The target was 8-oxo-dGTP diphosphatase from Gammaproteobacteria.

Target sequence: MDLIRSVAWLHVENNKILCVRTKGKDKFYIPGGKIDQGENSTAALLREINEELGVTLDENSILPATTITAIAHDDSAGRDVEMQCFFAQYSGSISENSEIEEIKWVGSEFQEICAPAAQLAIEFLAQHHKIRI

Starting minibinder sequence: MSRRRRLMERLRSGGVHTREEFERILAEIEELIREARESGDDSEEVEELERLMEFLLYIYNIFFDN

All structures and outcomes here were computed, and none came from a binding measurement.

## Variant 1

H17Q, I29L and I59V together gave a far better predicted binder than the starting design and were carried forward. On binder helix 3, I59 had rested against target F87, whereas the smaller V59 met both L63 and F87. Loop residue Q17 grazed target A65, and position 29 in helix 2 stayed off the interface. Binder V16 also gained contact with target L63, and the backbone of binder N61 formed a hydrogen bond to target K130. Valine may have seated the helix better on this nonpolar patch, but its effect was not isolated.

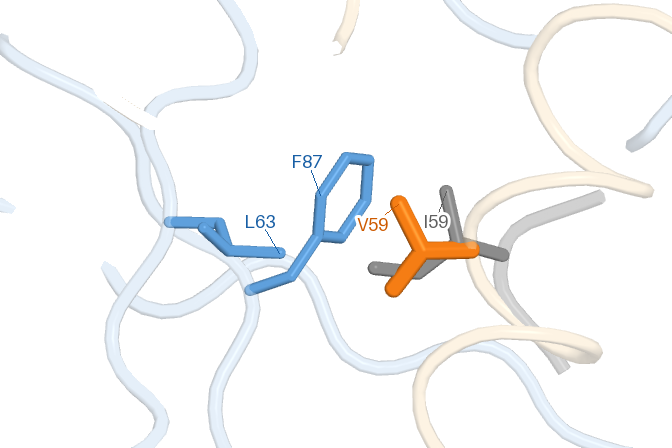
I59V beside target L63 and F87, with the old side chain in gray, the new one in orange and target residues in blue. Throughout, dashed lines are the polar contacts of just the one model drawn; a bond that most other predictions lack is treated as absent in the text.

## Variant 2

The helix 3 pair L56R and N61S was predicted to be strongly deleterious. In the incumbent, L56 had brushed target L63 and the N61 backbone had bonded to target K130. The variant could not be placed reliably on the target. A charge beside the nonpolar target L63 was one possible cause.

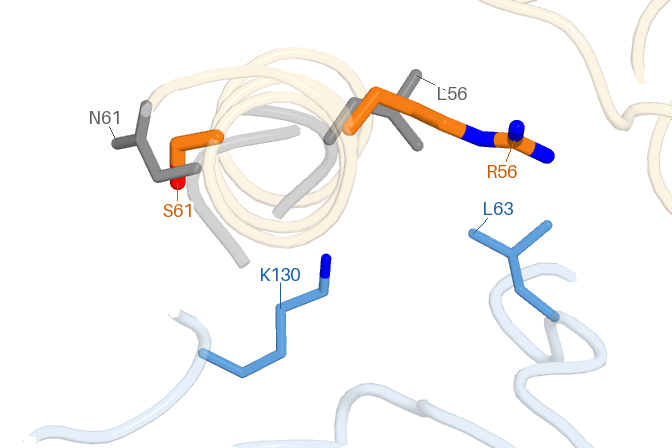
L56R and N61S with target L63 and K130.

## Variant 3

Combining M8Q, Q17Y and D65Y produced a much poorer predicted binder, with no dependable binding mode. M8 in helix 1 had lain against target S61 and L63, while loop residues Q17 and D65 had only skimmed target A65 and K130, respectively. Making position 8 polar may have weakened the most substantial of these contacts.

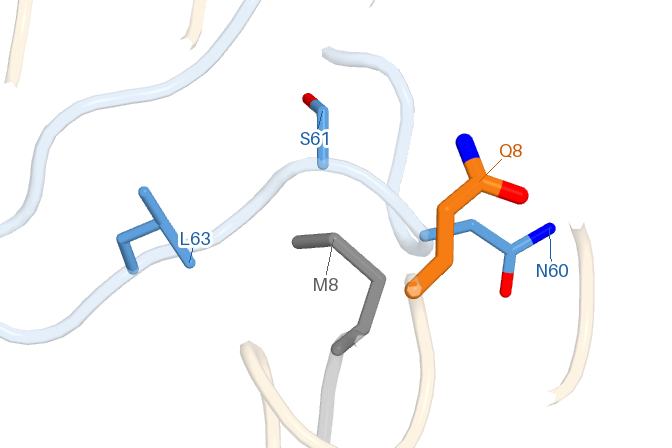
M8Q with target N60, S61 and L63.

## Variant 4

R4A with T18N was superior by the score and became the incumbent. R4 in helix 1 had made glancing contact with target D58 and N60, which alanine gave up. Loop position 18 had no lasting contact before or after. The contacts did not explain the gain, though they suggested that this arginine was dispensable.

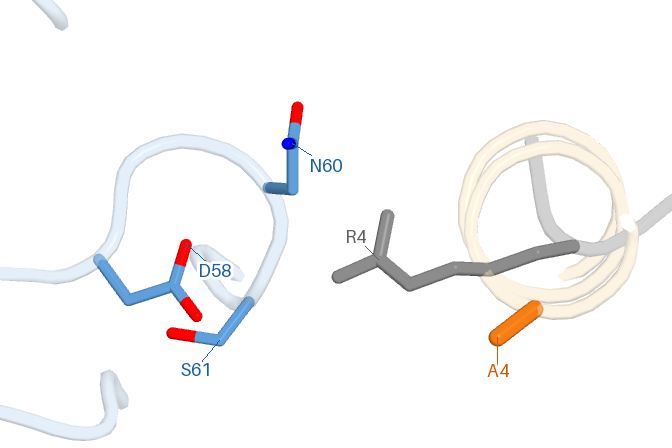
R4A near target D58, N60 and S61.

## Variant 5

R12Q, R51I and F63I were predicted to be neutral as a set and were not kept. In helix 1, Q12 preserved the arginine's hydrogen bonds to the backbone of target N60 and I62, but not its contact with L63. In helix 3, position 51 lost its backbone hydrogen bond to target Q89, and I63 held on to target F87 and F124 while losing A65. Binder I62 gained target V12, and binder V16 left target P64. Retaining a hydrogen bond donor at 12 and a nonpolar group at 63 may have made the set tolerable.

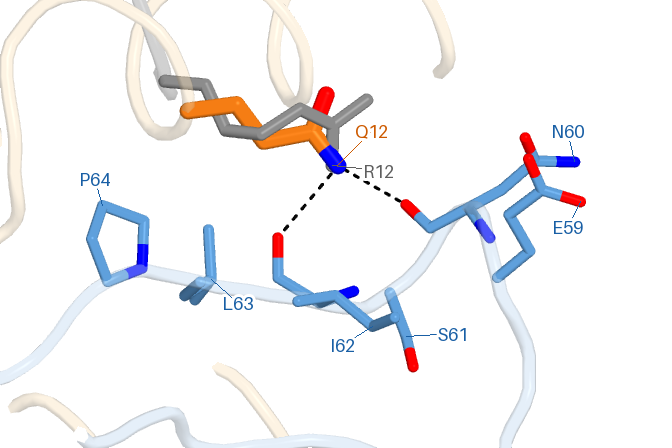
R12Q along the target segment from E59 to P64.

## Variant 6

The variant with V59T, N61Y and F63N was far inferior by the score. V59 had covered target L63 and F87, F63 had met target A65, F87 and F124, and N61 had lightly touched target H128 and K130. No trustworthy complex was obtained. Threonine is close to valine in shape but carries a hydroxyl, and together with N63 it probably made this face of helix 3 too polar.

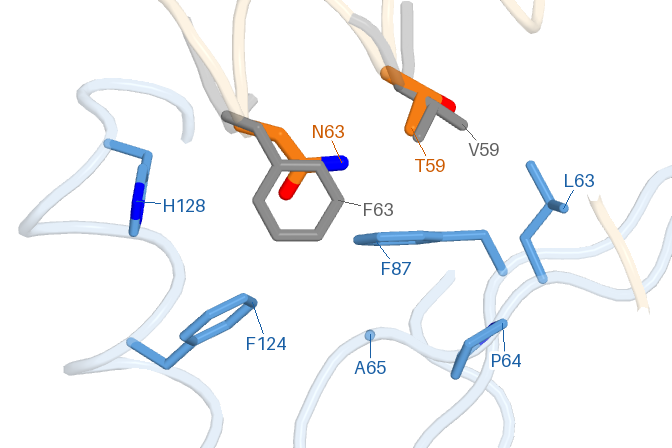
F63N and V59T, laid onto the earlier design's pose, with target L63, P64, A65, F87, F124 and H128.

## Variant 7

V59F, I62L and F63S made a much poorer predicted binder. All three original residues had pressed against target F87, and binder I62 had also reached target L125, H128 and K130. The variant's placement was too uncertain to assign new contacts. Added bulk at 59, altered branching at 62 and loss of the ring at 63 could each have spoiled the fit.

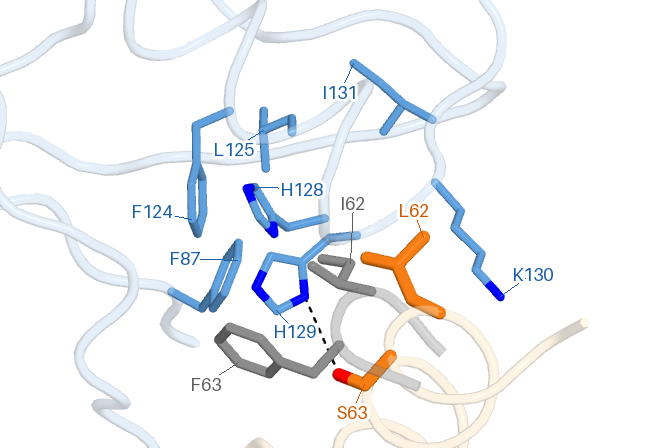
I62L and F63S among target F87, F124, L125 and H128 to I131.

## Variant 8

Together, R5K, V59M and I62Q were predicted to be highly deleterious. K5 in helix 1 still met target N60, and M59 still met target L63 and F87. Q62, however, gave up the isoleucine's nonpolar contacts with target F87 and L125 and only grazed H129, K130 and I131. Despite new contacts elsewhere, binder Y58 lost its packing against target V12, F63 left target F124, and R51 lost its bond to target Q89. A polar residue at 62 may have unseated helix 3.

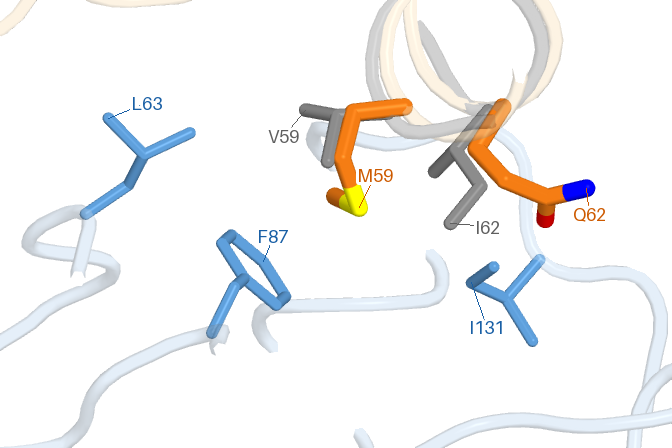
I62Q and V59M, with the old binder laid onto the new pose, beside target L63, F87 and I131.

## Variant 9

R5N, V59R and F63M left the design far inferior to the incumbent by the score. N5 kept only a faint contact with target N60, R59 retained target F87 but lost L63, and M63 merely skimmed the surface that phenylalanine had covered. The bond from the R51 backbone to target Q89 also disappeared. A charge on the nonpolar patch and looser packing at 63 were both plausible costs.

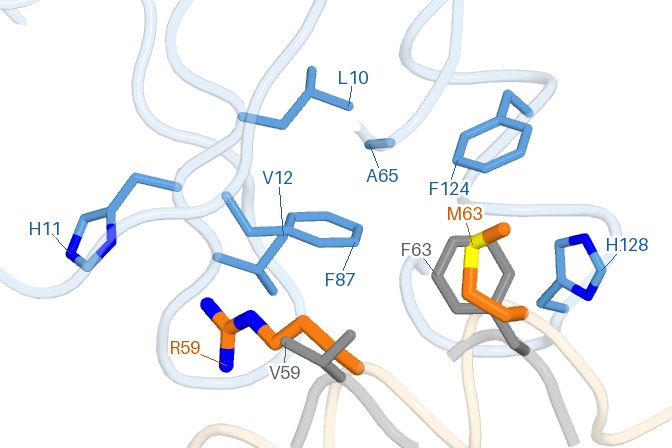
F63M and V59R with target residues including V12, A65, F87 and F124.

## Variant 10

A poorer predicted binder resulted from R5K and M8H. K5 loosened its contact with target N60. H8 kept the methionine's contacts with target S61 and L63 and added hydrogen bonds to the target backbone at N60, S61 and I62. Meanwhile, binder R12 lost its own bonds to that backbone, so histidine may have displaced an existing partner. New hydrogen bonds did not guarantee a gain.

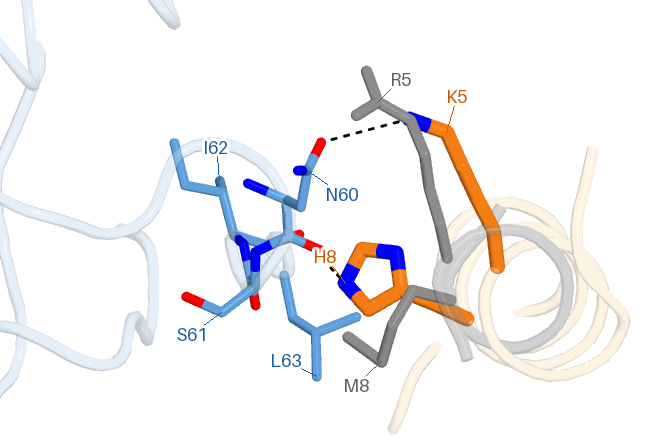
M8H and R5K against target N60, S61, I62 and L63.

## Variant 11

The set S13E, V16T and F63Y was predicted to be deleterious. Position 13 stayed clear of the target. V16 had sat against target L63 and P64, but T16 hardly reached L63. Y63 left target A65, F87 and F124 to lie against P64 and hydrogen-bond to its backbone, and R12 lost its bond to target I62. The added hydroxyl may have drawn the ring away from its aromatic partners.

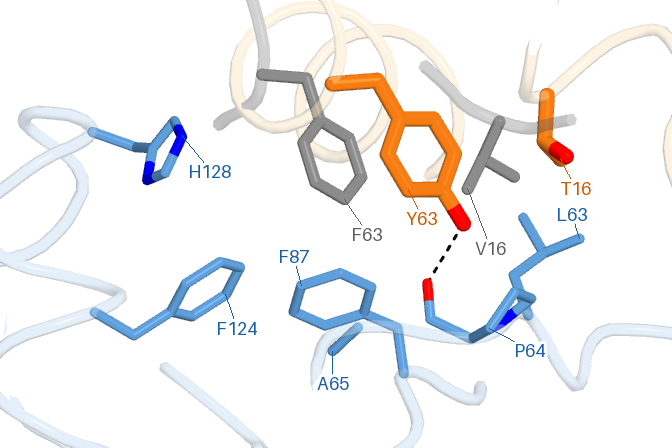
F63Y and V16T with target L63, P64, A65, F87, F124 and H128.

## Variant 12

L52A, L56I and N61K, all in helix 3, gave a variant that was inferior by the score. The light contacts of L52 with target Q89 and of L56 with target L63 vanished, and K61 grazed target H128 but no longer K130. Such small changes explained little, although poorer packing within the binder or repulsion from target K130 could have contributed.

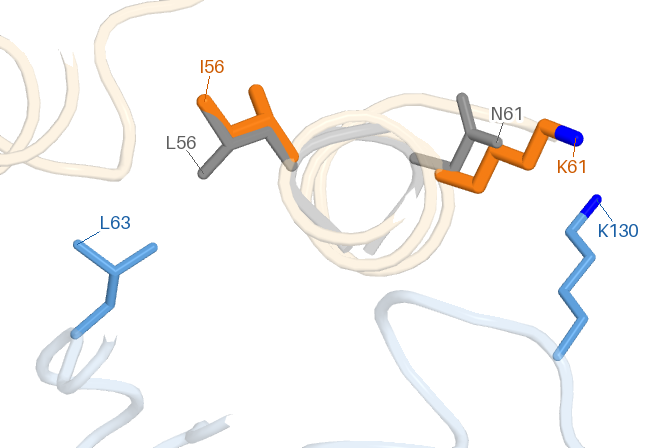
N61K and L56I near target L63 and K130.

## Variant 13

S13R, V46A and E48D were predicted to be neutral, and the incumbent stood. None of these positions, in helices 1 and 3, engaged the target steadily before or after mutation, which was consistent with the lack of effect.

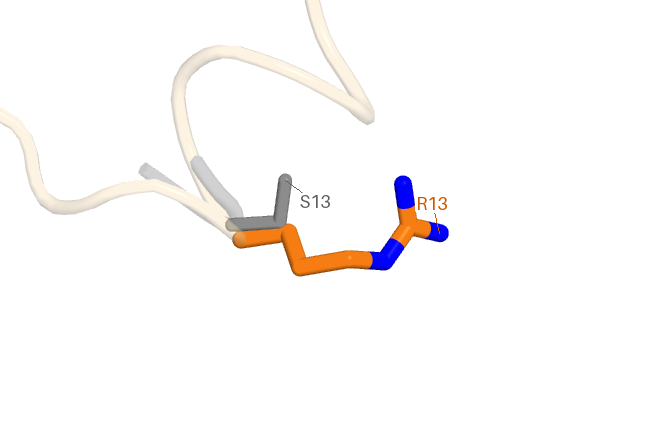
S13R, with no target residue near enough to be drawn.

## Variant 14

With E20R and M53L, the design was about level with the incumbent by the score, and neither mutation was kept. Both the charge reversal in helix 2 and the conservative exchange in helix 3 lay outside the contact surface.

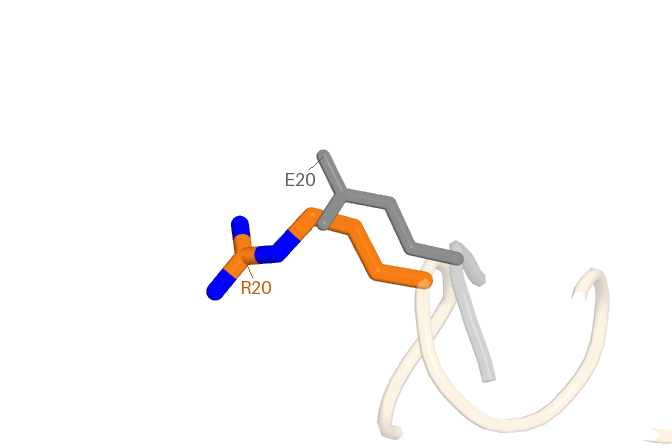
E20R, with no target residue within drawing range.

## Variant 15

L11F and F63T yielded a far poorer predicted binder. F11 in helix 1 contacted target L63 as leucine had. T63 lost target A65 and F124 and only brushed F87, H128 and H129. Binder F55 also lost target L63, although Q17 gained a hydrogen bond to the backbone of target A65. Threonine was probably too small and polar to replace the ring, but crowding by F11 could not be excluded.

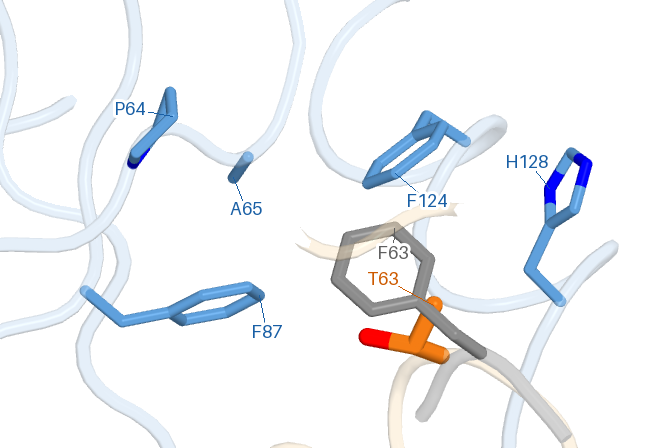
F63T with target P64, A65, F87, F124 and H128.

## Variant 16

G14E, E21A and D65G were predicted to be beneficial and passed into the incumbent. Positions 14 in helix 1 and 21 in helix 2 had no persistent target contact in either form. G65 dropped the aspartate's marginal contact with target H128, and binder V16 lost target P64. Nothing in these contacts accounted for the improvement. Replacing a helical glycine might have steadied the binder itself.

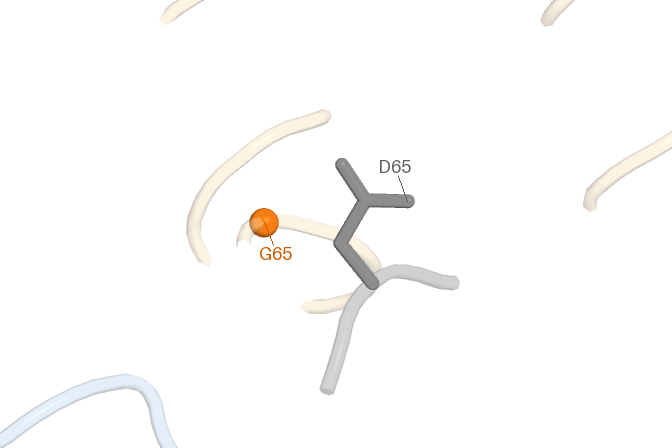
D65G, with no target residue close enough to appear.

## Variant 17

The combination of R12M, Q17A and L52F was far inferior by the score. M12 leaned on target P64, but its side chain could not reproduce the arginine's hydrogen bonds to the backbone of target N60 and I62. A17 lost faint contacts with target A65, F124 and H128, and F52 lost one with target Q89. The missing hydrogen bonds seemed the likeliest cost.

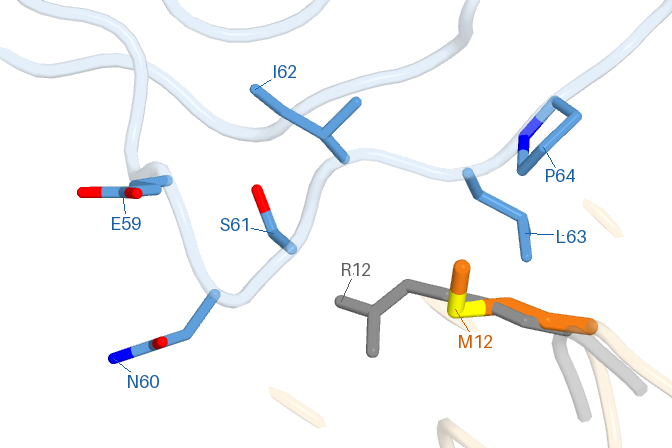
R12M beside target residues E59 to P64.

## Variant 18

Q17Y plus N66Q was a poorer predicted binder than the incumbent. Where glutamine had only skirted the target, Y17 lay against target F124 and hydrogen-bonded to the backbone of A65. The binder's terminal Q66 picked up a slight contact with target K130. These added contacts left the decline unexplained.

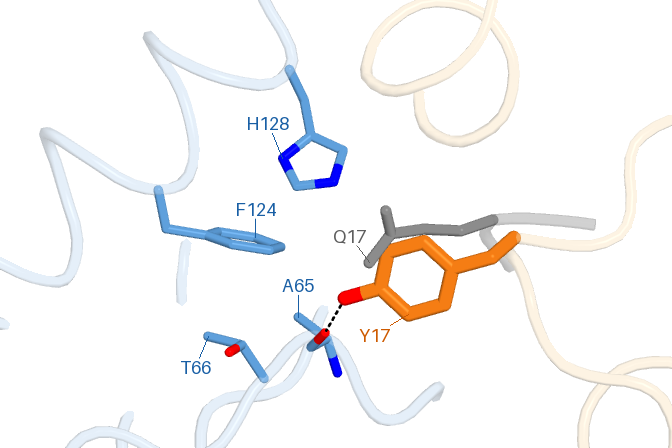
Q17Y with target A65, T66, F124 and H128.

## Variant 19

L11M, R12L and L52V were jointly predicted to be deleterious. M11 stayed on target L63, and V52 remained marginally in touch with target Q89. L12 exchanged the hydrogen bonds to target N60 and I62 for nonpolar contact with L63 and P64, while binder V59 lost target L63. As with R12M, packing apparently did not make up for the backbone bonds.

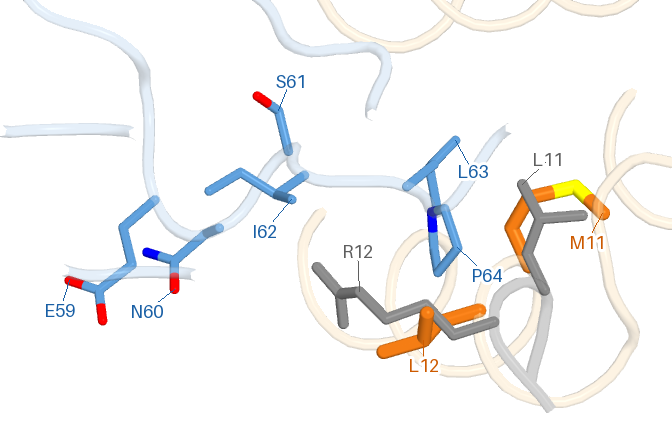
R12L and L11M along target residues E59 to P64.

## The resulting design

The best design overall was variant 16, which carried R4A, G14E, H17Q, T18N, E21A, I29L, I59V and D65G. It was a far better predicted binder than the start, and its interface was modelled with confidence.

Final sequence: MSRARRLMERLRSEGVQNREAFERILAELEELIREARESGDDSEEVEELERLMEFLLYVYNIFFGN

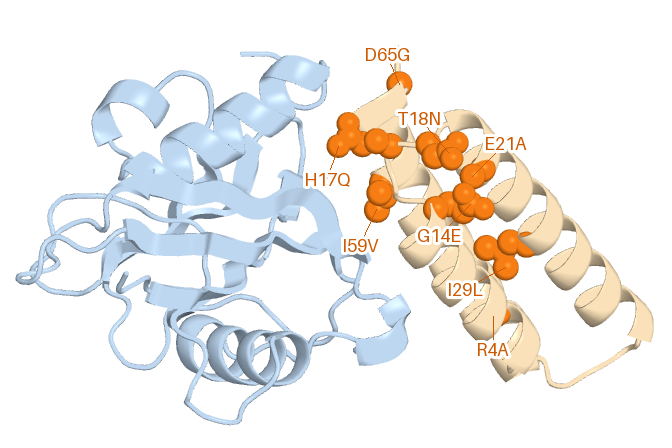
The whole final complex, with the target in pale blue, the binder in pale orange and side chains that differ from the start as orange spheres.

## What the predictions favored

The predictions favored a closely fitting nonpolar face over target L63, F87 and F124, bordered by hydrogen bonds to the target backbone. Because every variant combined mutations, the preferences at single positions remained inferences.

On binder helix 3, the favored residues around target F87 were a compact valine at 59, isoleucine at 62 and phenylalanine at 63, where isoleucine also appeared acceptable. Binder F55 spanned target S61, L63 and F87 to Q89, and Y58 bonded to the backbone of target V12, though neither was varied. The R51 backbone bonded to target Q89, a link that one neutral variant did without. On helix 1 and the following loop, nonpolar M8, L11 and V16 covered target L63. Position 12 was best served by a donor to the backbone of target N60 and I62, either arginine or glutamine.

The predictions disfavored variants with polar, charged or larger residues at binder position 59, polar residues at 8, 16, 62 or 63, or purely nonpolar residues at 12. They also gave no reward for new hydrogen bonds that came at the expense of these established contacts.